User: The target is Hemerythrin HHE cation binding domain-containing protein, from Sphingomonas palmae.

Target sequence: MHDDHDRVHSLVAALRDQLGSDGPACAVTFARLRWSLTSDLLRHMALERLLLSRLQNTRDLRERCDQDERTFREHVARWPACAMQTRWHEYRSEFTAVLRLIEARLQFEQARRLTAAAPVGEVQRRSA

Starting minibinder: MSEEEEELLYDIASLFSFLEKARSLLFDVLRSEGFSDDQLDKVRKFVETEESDELFVDAFLEAVESGRDKDEVIRDLVKEVIRRAQQ

The predicted pose of the binder on its target:
């Protein structure tokens, strides 16, 4: 059964396969995959932030989520299509690092169990 | 577990698996029940809102905290999403 993590992992893998030394293997395919990753990743981070905001003792995780999102958004803003085409080698190097950051984040999320140190149970539970 | 569940374990990956199952059922229901184009458009717009995100996260937390059958929680969630989208 595939989930959102598996989908993002698949997009990252497909994007890595597109990163040729002198340009993407197929420019149309690369553009579609890049937009899919951007959309899926930003929605993923928004939902993650919302979940973490409902739990106590998640400040460090929320700050890491915010930093990862900021890094990704700054990368996207830095590289419109024209910059990407004229400075492909620089773009490829930076995007490879961004893809590693995304993969590390997803692996961290898959390996980590969060403890709701009972902000609801300790103070009050909203669902009650 | 002898001690009470004052400590709950959450798994970010499990949230996204739950979300995918819920969205899959939502689209199955929309396809099977003959909604008008206007009703479908309203649901499609609603599921892109922050309000809908809150519904999904709240349902996930309910499933984890209550021990209710996950599929039952998802069915209730899908009904609520459709209801709210039509308002």
């Amino acid at each position: 059964m595939h989930d959102d993590h598996d989908r993002v992992h698949s997009l990252v893998a497909a994007l890595r396969d597109q990163l040729g030394s002198d340009g993407p293997a197929c420019a149309v395919t690369f553009a579609r995959l890049r937009w899919s990753l951007t959309s899926d990743l930003l929605r993923h981070m928004a939902l993650e932030r919302l979940l973490l905001s409902r739990l106590q003792n998640t400040r460090d995780l929320r700050e890491r989520c915010d930093q990862d999102e900021r890094t990704f958004r700054e990368h996207v803003a830095r590289w419109p299509a024209c910059a990407m085409q004229t400075r492909w080698h620089e773009y490829r190097s930076e995007f490879t690092a961004v893809l590693r950051l995304i993969e590390a984040r997803l692996q961290f999320e898959q390996a980590r169990r969060l403890t709701a140190a009972a902000p609801v149970g300790e103070v009050q539970r909203r669902s009650a | 577990m002898s001690e009470e569940e004052e400590e709950l374990l959450y798994d970010i990956a499990s949230l996204f698996s739950f979300l995918e199952k819920a969205r899959s059922l939502l689209f199955d229901v929309l396809r099977s029940e003959g909604f008008s184009d206007d009703q479908l458009d309203k649901v499609r717009k609603f599921v892109e809102t922050e309000e809908s995100d809150e519904l999904f996260v709240d349902a996930f937390l309910e499933a984890v905290e209550s021990g209710r059958d996950k599929d039952e929680v998802i069915r209730d969630l899908v009904k609520e999403v459709i209801r709210r989208a039509q308002q």

Reply: All structures and binding changes here are a computational model's predictions, not measurements.

User: What does mutating the binder from Y to F at position 10 do?

Reply: It is expected to help greatly, and this mutant becomes the parent sequence. In the binder's N-terminal loop, Y10 rests only against target A116. F10 also reaches target L51, L55 and L114, forming a backbone hydrogen bond with L114. The binder shifts, and its I12 and A13 gain backbone bonds to target E109. Shedding the hydroxyl probably lets the ring settle among the leucines.

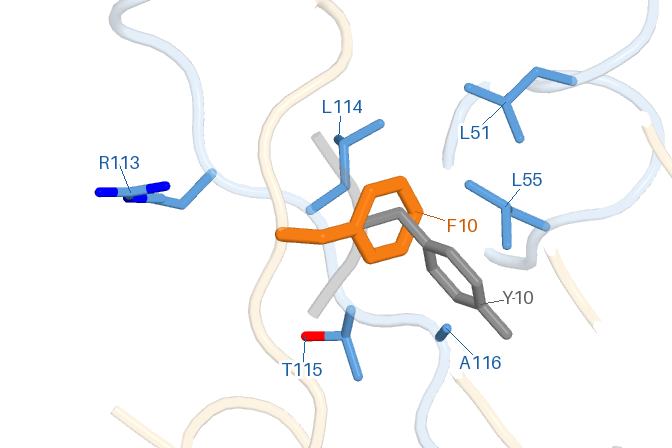
Y to F at position 10, with the old side chain gray, the new one orange, and target residues including L51, L55 and L114 blue. Throughout, dashed lines are the polar contacts of just the one model drawn; the text follows the consensus of the predictions, so the two can differ.

User: And D to S at position 11?

Reply: That is expected to hurt. This loop residue has little target contact in either form, but the binder shifts and its F10 leaves target L51 and L55. The local contacts don't explain why.

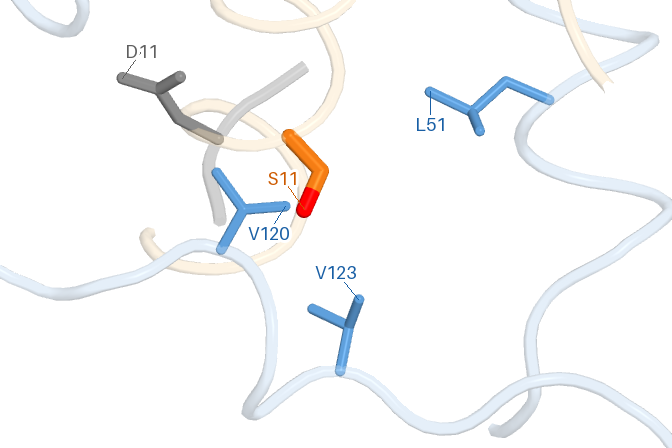
D to S at position 11, overlaid in the mutant's pose, with target L51, V120 and V123.

User: What about F to W at position 60?

Reply: It is expected to hurt badly. F60, in the binder's third helix, lies against target L51, whereas the mutant cannot be placed reliably. Tryptophan may be too bulky here.

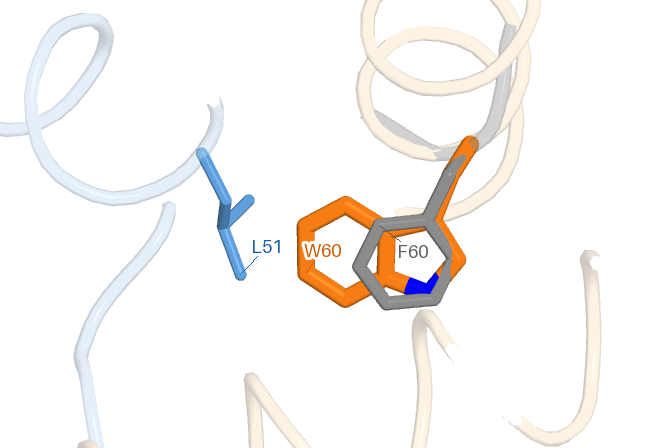
F to W at position 60, overlaid in the parent's pose, with target L51.

User: L to P at position 8?

Reply: This mutation is expected to help, and it joins the parent sequence. Proline keeps the loop's backbone hydrogen bond to target A116, though leucine's packing against A116 and A117 goes. Its ring may stiffen the loop in a suitable shape.

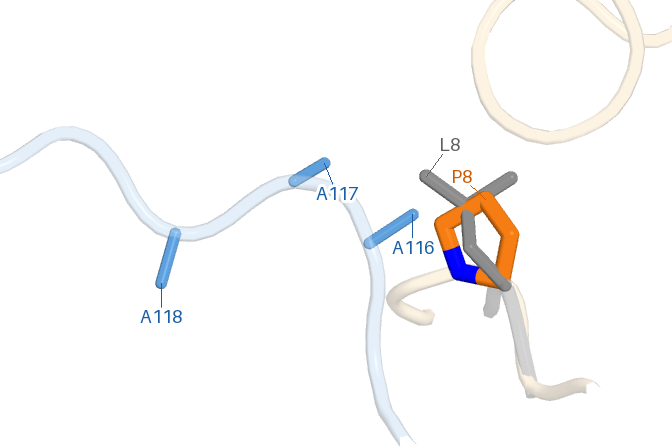
L to P at position 8, with target A116, A117 and A118.

User: How about E to R at position 7, F to I at 10, E to H at 20 and K to Y at 21?

Reply: Together they are expected to hurt. Binder I10 keeps the bond to target L114 but misses L51, R7 loses the hydrogen bond to target T115, and both backbone bonds to target E109 disappear. Binder H20 retains the old contacts, and Y21 has no lasting ones. Isoleucine's shorter reach may contribute.

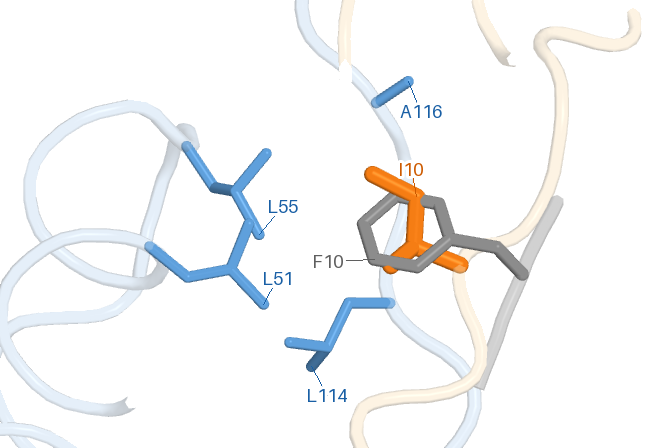
F to I at position 10, overlaid in the mutant's pose, with target L51, L55, L114 and A116.

User: D to T at position 11, A to Q at 13, L to Y at 19 and D to L at 58?

Reply: These are expected to hurt severely, leaving the binder's placement uncertain. In the parent sequence, A13 sits against target H5 and Q110, L19 meets target L47, and D58 pairs with target R54. Crowding or the lost salt bridge could be responsible.

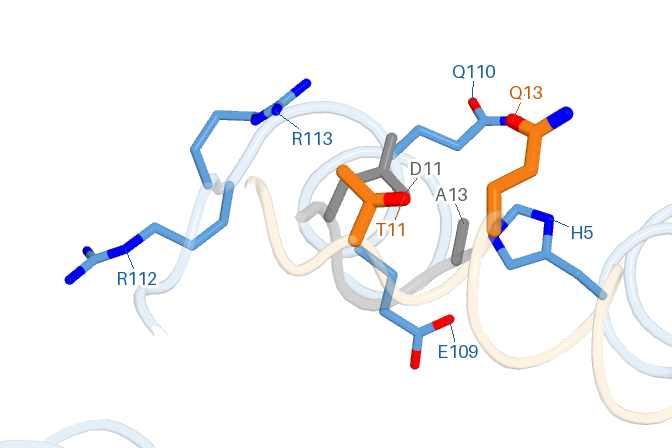
D to T at position 11 and A to Q at 13, overlaid in the parent's pose, with target H5, E109 and Q110.

User: L to A at position 9?

Reply: Little change is expected, so the parent sequence stays. The binder's loop trades packing against target T115 for a backbone hydrogen bond to target R113, perhaps an even exchange.

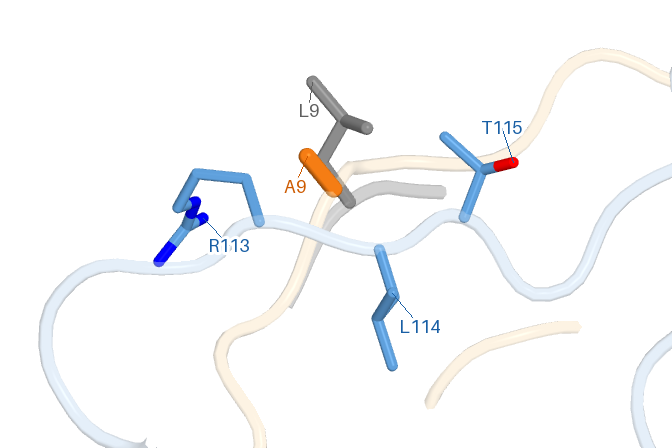
L to A at position 9, with target R113, L114 and T115.

User: What of E to L at position 7, I to E at 12, K to P at 21 and E to N at 48?

Reply: The combination is expected to hurt greatly. Binder I12 nestles among target E48, L51, E109 and L114, while E12 forms a salt bridge with target R34 in a shifted arrangement. Position 7 also loses target T115. A charge probably suits those leucines poorly, and proline could disrupt the binder's first helix.

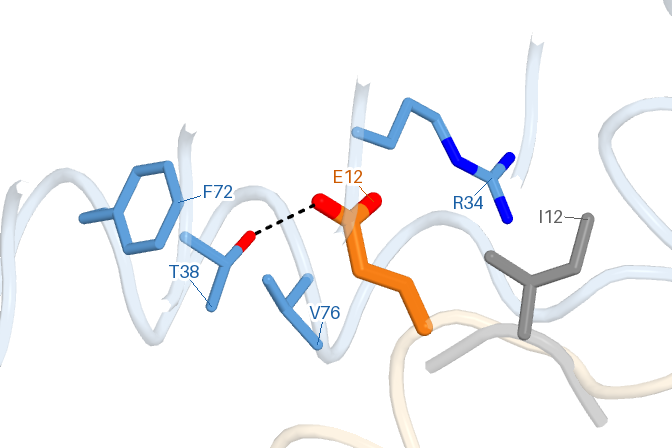
I to E at position 12, overlaid in the mutant's pose, with target R34, T38 and V76.

User: P to Q at position 8, F to N at 16, D to V at 53 and E to L at 65?

Reply: They are expected to hurt badly, and no dependable complex emerges. The binder gives up F16's ring against target D4, H44 and L47, D53's salt bridge to target R43, and the loop proline. Any of these could matter.

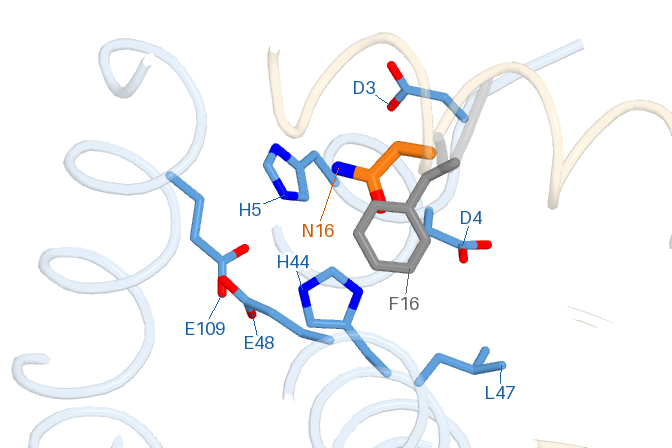
F to N at position 16, with target D4, H44 and L47.

User: F to Y at position 16, E to R at 20, F to Q at 60 and V to T at 64?

Reply: This set is expected to hurt severely too, with no trustworthy placement. It adds polarity where binder F16 and F60 cover target L47 and L51, which may make burial costlier. Arginine near target D3 looks attractive, but its own effect cannot be separated.

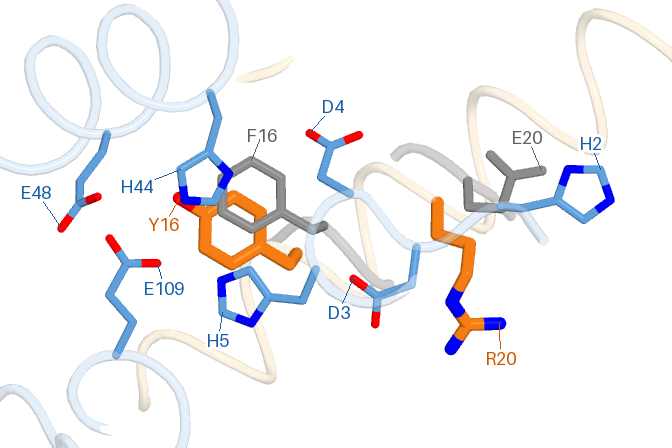
F to Y at position 16 and E to R at 20, with target H2, D3, D4 and H44.

User: E to D at position 48?

Reply: It is expected to be neutral and is not kept. E48, in the binder's second helix, only grazes target R43, and the shorter aspartate makes no lasting contact, so there seems little to lose.

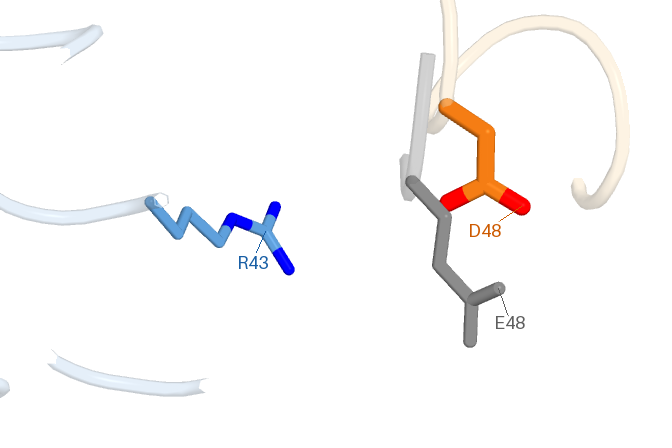
E to D at position 48, with target R43.

User: Consider F to R at position 10, R to Y at 23, E to Y at 54 and V to L at 57.

Reply: Binding is expected to stay about level, and the parent sequence remains. However, the binder docks differently. Its positions 10 and 54 disengage, Y23 meets target L42, R43 and A46, and position 57 moves from target L50 and L51 to W35. This says little about whether arginine fits F10's original site.

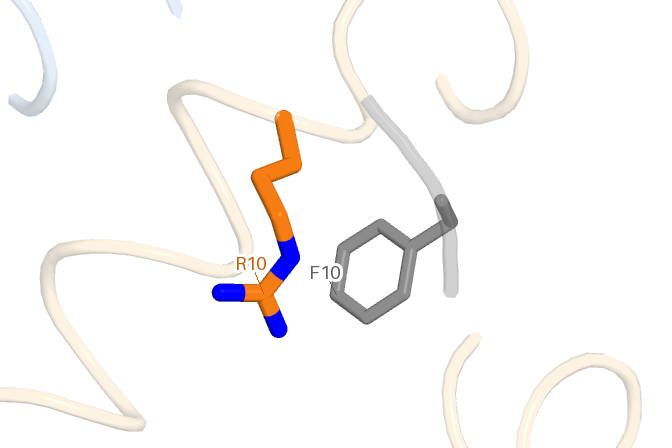
F to R at position 10, overlaid in the mutant's pose, with no target residue near enough to draw.

User: F to Y at position 10, D to L at 11, E to I at 20 and E to D at 54?

Reply: That mutant is expected to hurt binding greatly. Binder Y10 leaves the target leucines, and backbone bonds from P8 and I12 vanish as the binder shifts. A new salt bridge from binder D54 to target R54 apparently cannot compensate.

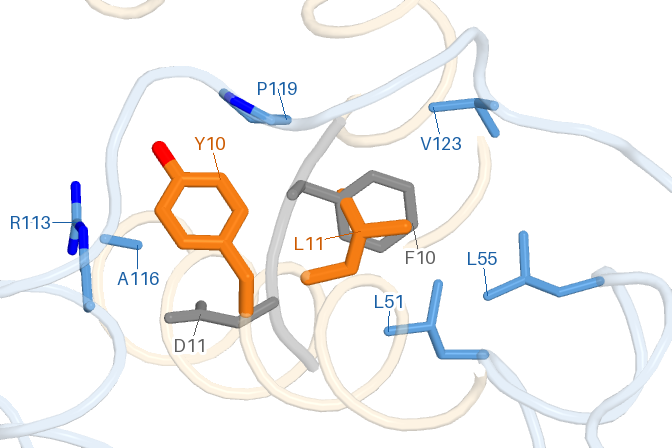
F to Y at position 10 and D to L at 11, overlaid in the mutant's pose, with target L55, R113, A116 and V123.

User: F to V at position 10, F to H at 16, T to K at 49 and D to Y at 53?

Reply: These are expected to hurt badly. Binder H16 gains hydrogen bonds to target H44 and E48 but loses L47. The smaller V10 no longer packs against target L55 or L114, and Y53 cannot keep the salt bridge to target R43. The new polar bonds seem a poor substitute.

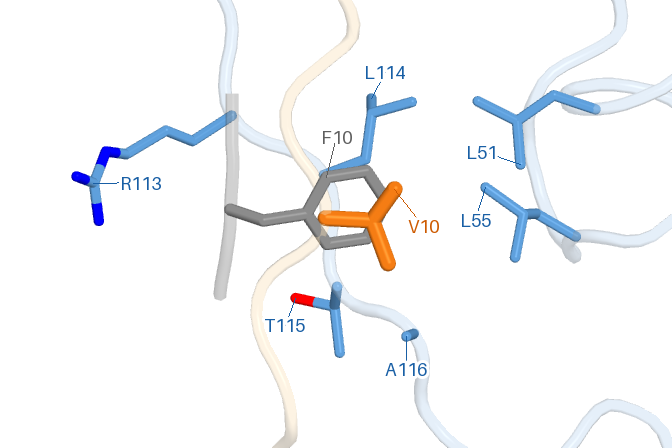
F to V at position 10, with target L51, L55, L114 and A116.

User: S to F at position 17, E to Q at 20, S to L at 52 and L to D at 61?

Reply: Collectively they are expected to hurt severely, and the docking becomes unclear. The binder loses the S17 hydroxyl that bonds to target D3 and puts a charge where L61 lies against target L51 and R54. Both are plausible costs.

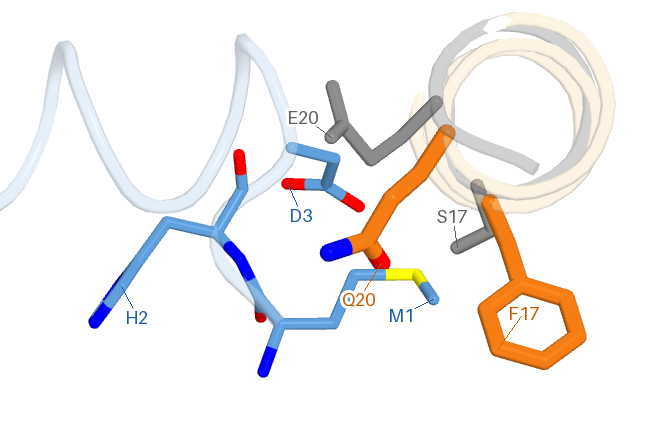
S to F at position 17 and E to Q at 20, overlaid in the parent's pose, with target M1, H2 and D3.

User: E to V at position 7, D to S at 11, L to F at 15 and K to M at 70?

Reply: The group is expected to help, and all four enter the parent sequence. Binder V7 gives up a hydrogen bond to target T115 but still rests there and reaches P119. F15 covers target L47 and L51, as leucine does, with a larger side chain. S11 remains marginal, and M70 makes no stable contact. Better nonpolar packing may explain the gain, though no mutation is isolated, and S11 alone is unfavorable in an earlier parent sequence.

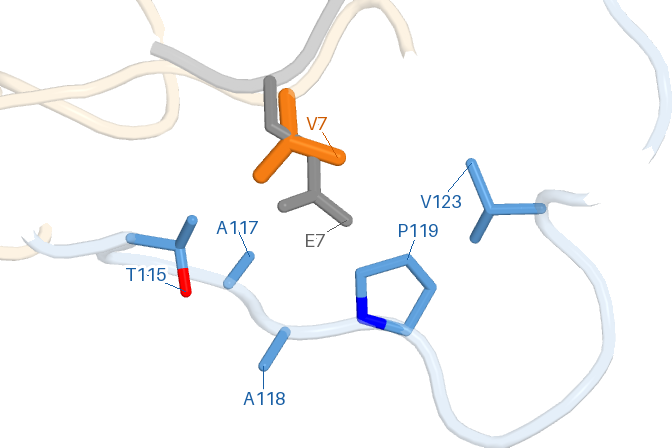
E to V at position 7, with target T115 and P119.

User: L to A at position 9, S to R at 11, E to A at 20 and L to M at 61?

Reply: They are expected to hurt greatly. Binder M61 preserves the contacts with target L51, R54 and L55, but the loop moves: A9 goes from target T115 to L61 and F108, R11 meets target L55, and F10 loses target L51. That rearrangement may be the cost.

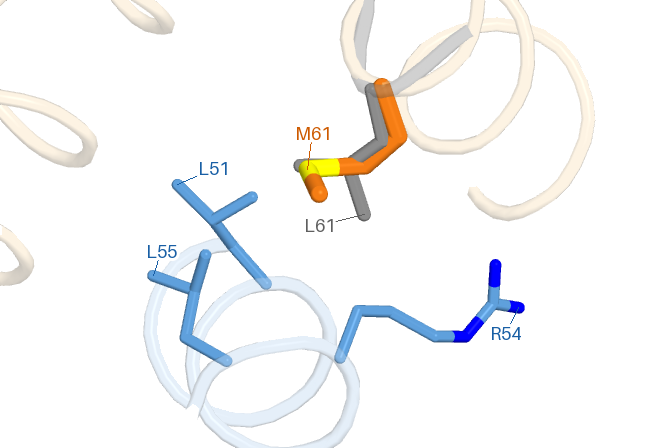
L to M at position 61, overlaid in the mutant's pose, with target L51, R54 and L55.

User: F to E at position 10?

Reply: It is expected to hurt badly. Glutamate retains the backbone bond to target L114 but none of the ring's packing, and binder P8 loses its bond to target A116. A carboxylate is probably costly to bury among leucines.

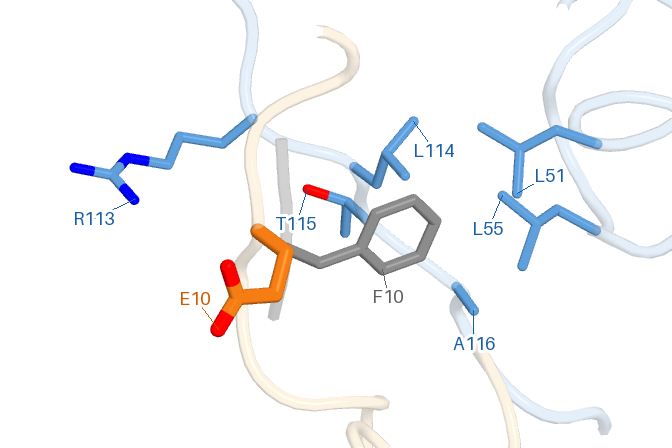
F to E at position 10, with target L51, L55 and L114.

User: F to Y at position 10?

Reply: The reversal is expected to hurt. Tyrosine also keeps the bond to target L114 while losing the packing, suggesting that even one hydroxyl fits this nonpolar patch poorly.

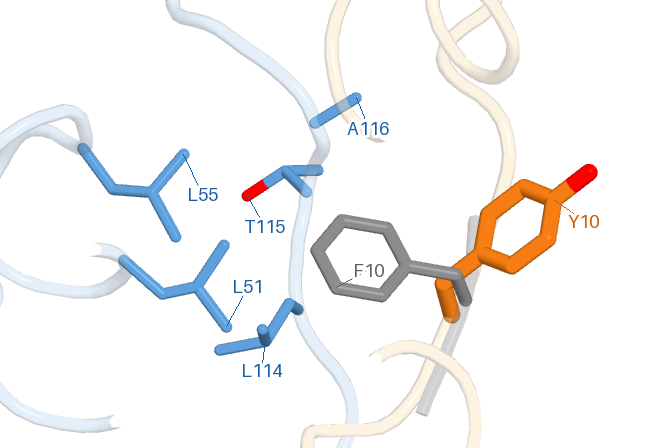
F to Y at position 10, with target L51, L55 and L114.

User: Which design comes out best, and what does this target want?

Reply: The best carries E to V at position 7, L to P at 8, Y to F at 10, D to S at 11, L to F at 15 and K to M at 70. It is predicted to bind far better than the start, with a confidently modelled interface.

Its sequence: MSEEEEVPLFSIASFFSFLEKARSLLFDVLRSEGFSDDQLDKVRKFVETEESDELFVDAFLEAVESGRDMDEVIRDLVKEVIRRAQQ

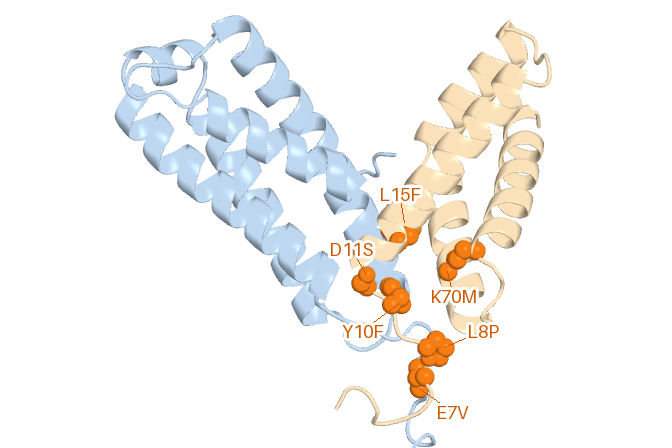
The final complex, with the target pale blue, the binder pale orange and mutated side chains as orange spheres.

The predictions most clearly favor phenylalanine at binder position 10, against target L51, L55 and L114, along with proline at 8. Backbone hydrogen bonds tie binder positions 8, 10, 12 and 13 to target A116, L114 and E109. Hydrophobic binder residues I12, F15, F16, V57, F60 and L61 cover the target helix around L47 and L51, while acidic D58 pairs with target R54, though most of these are not varied alone.

In this binding mode, the predictions disfavor polar or charged side chains at 10, tryptophan at 60 and mutations that displace the loop. Less certainly, they also disfavor smaller side chains at 10 and added polarity at 12, 16, 60 or 61.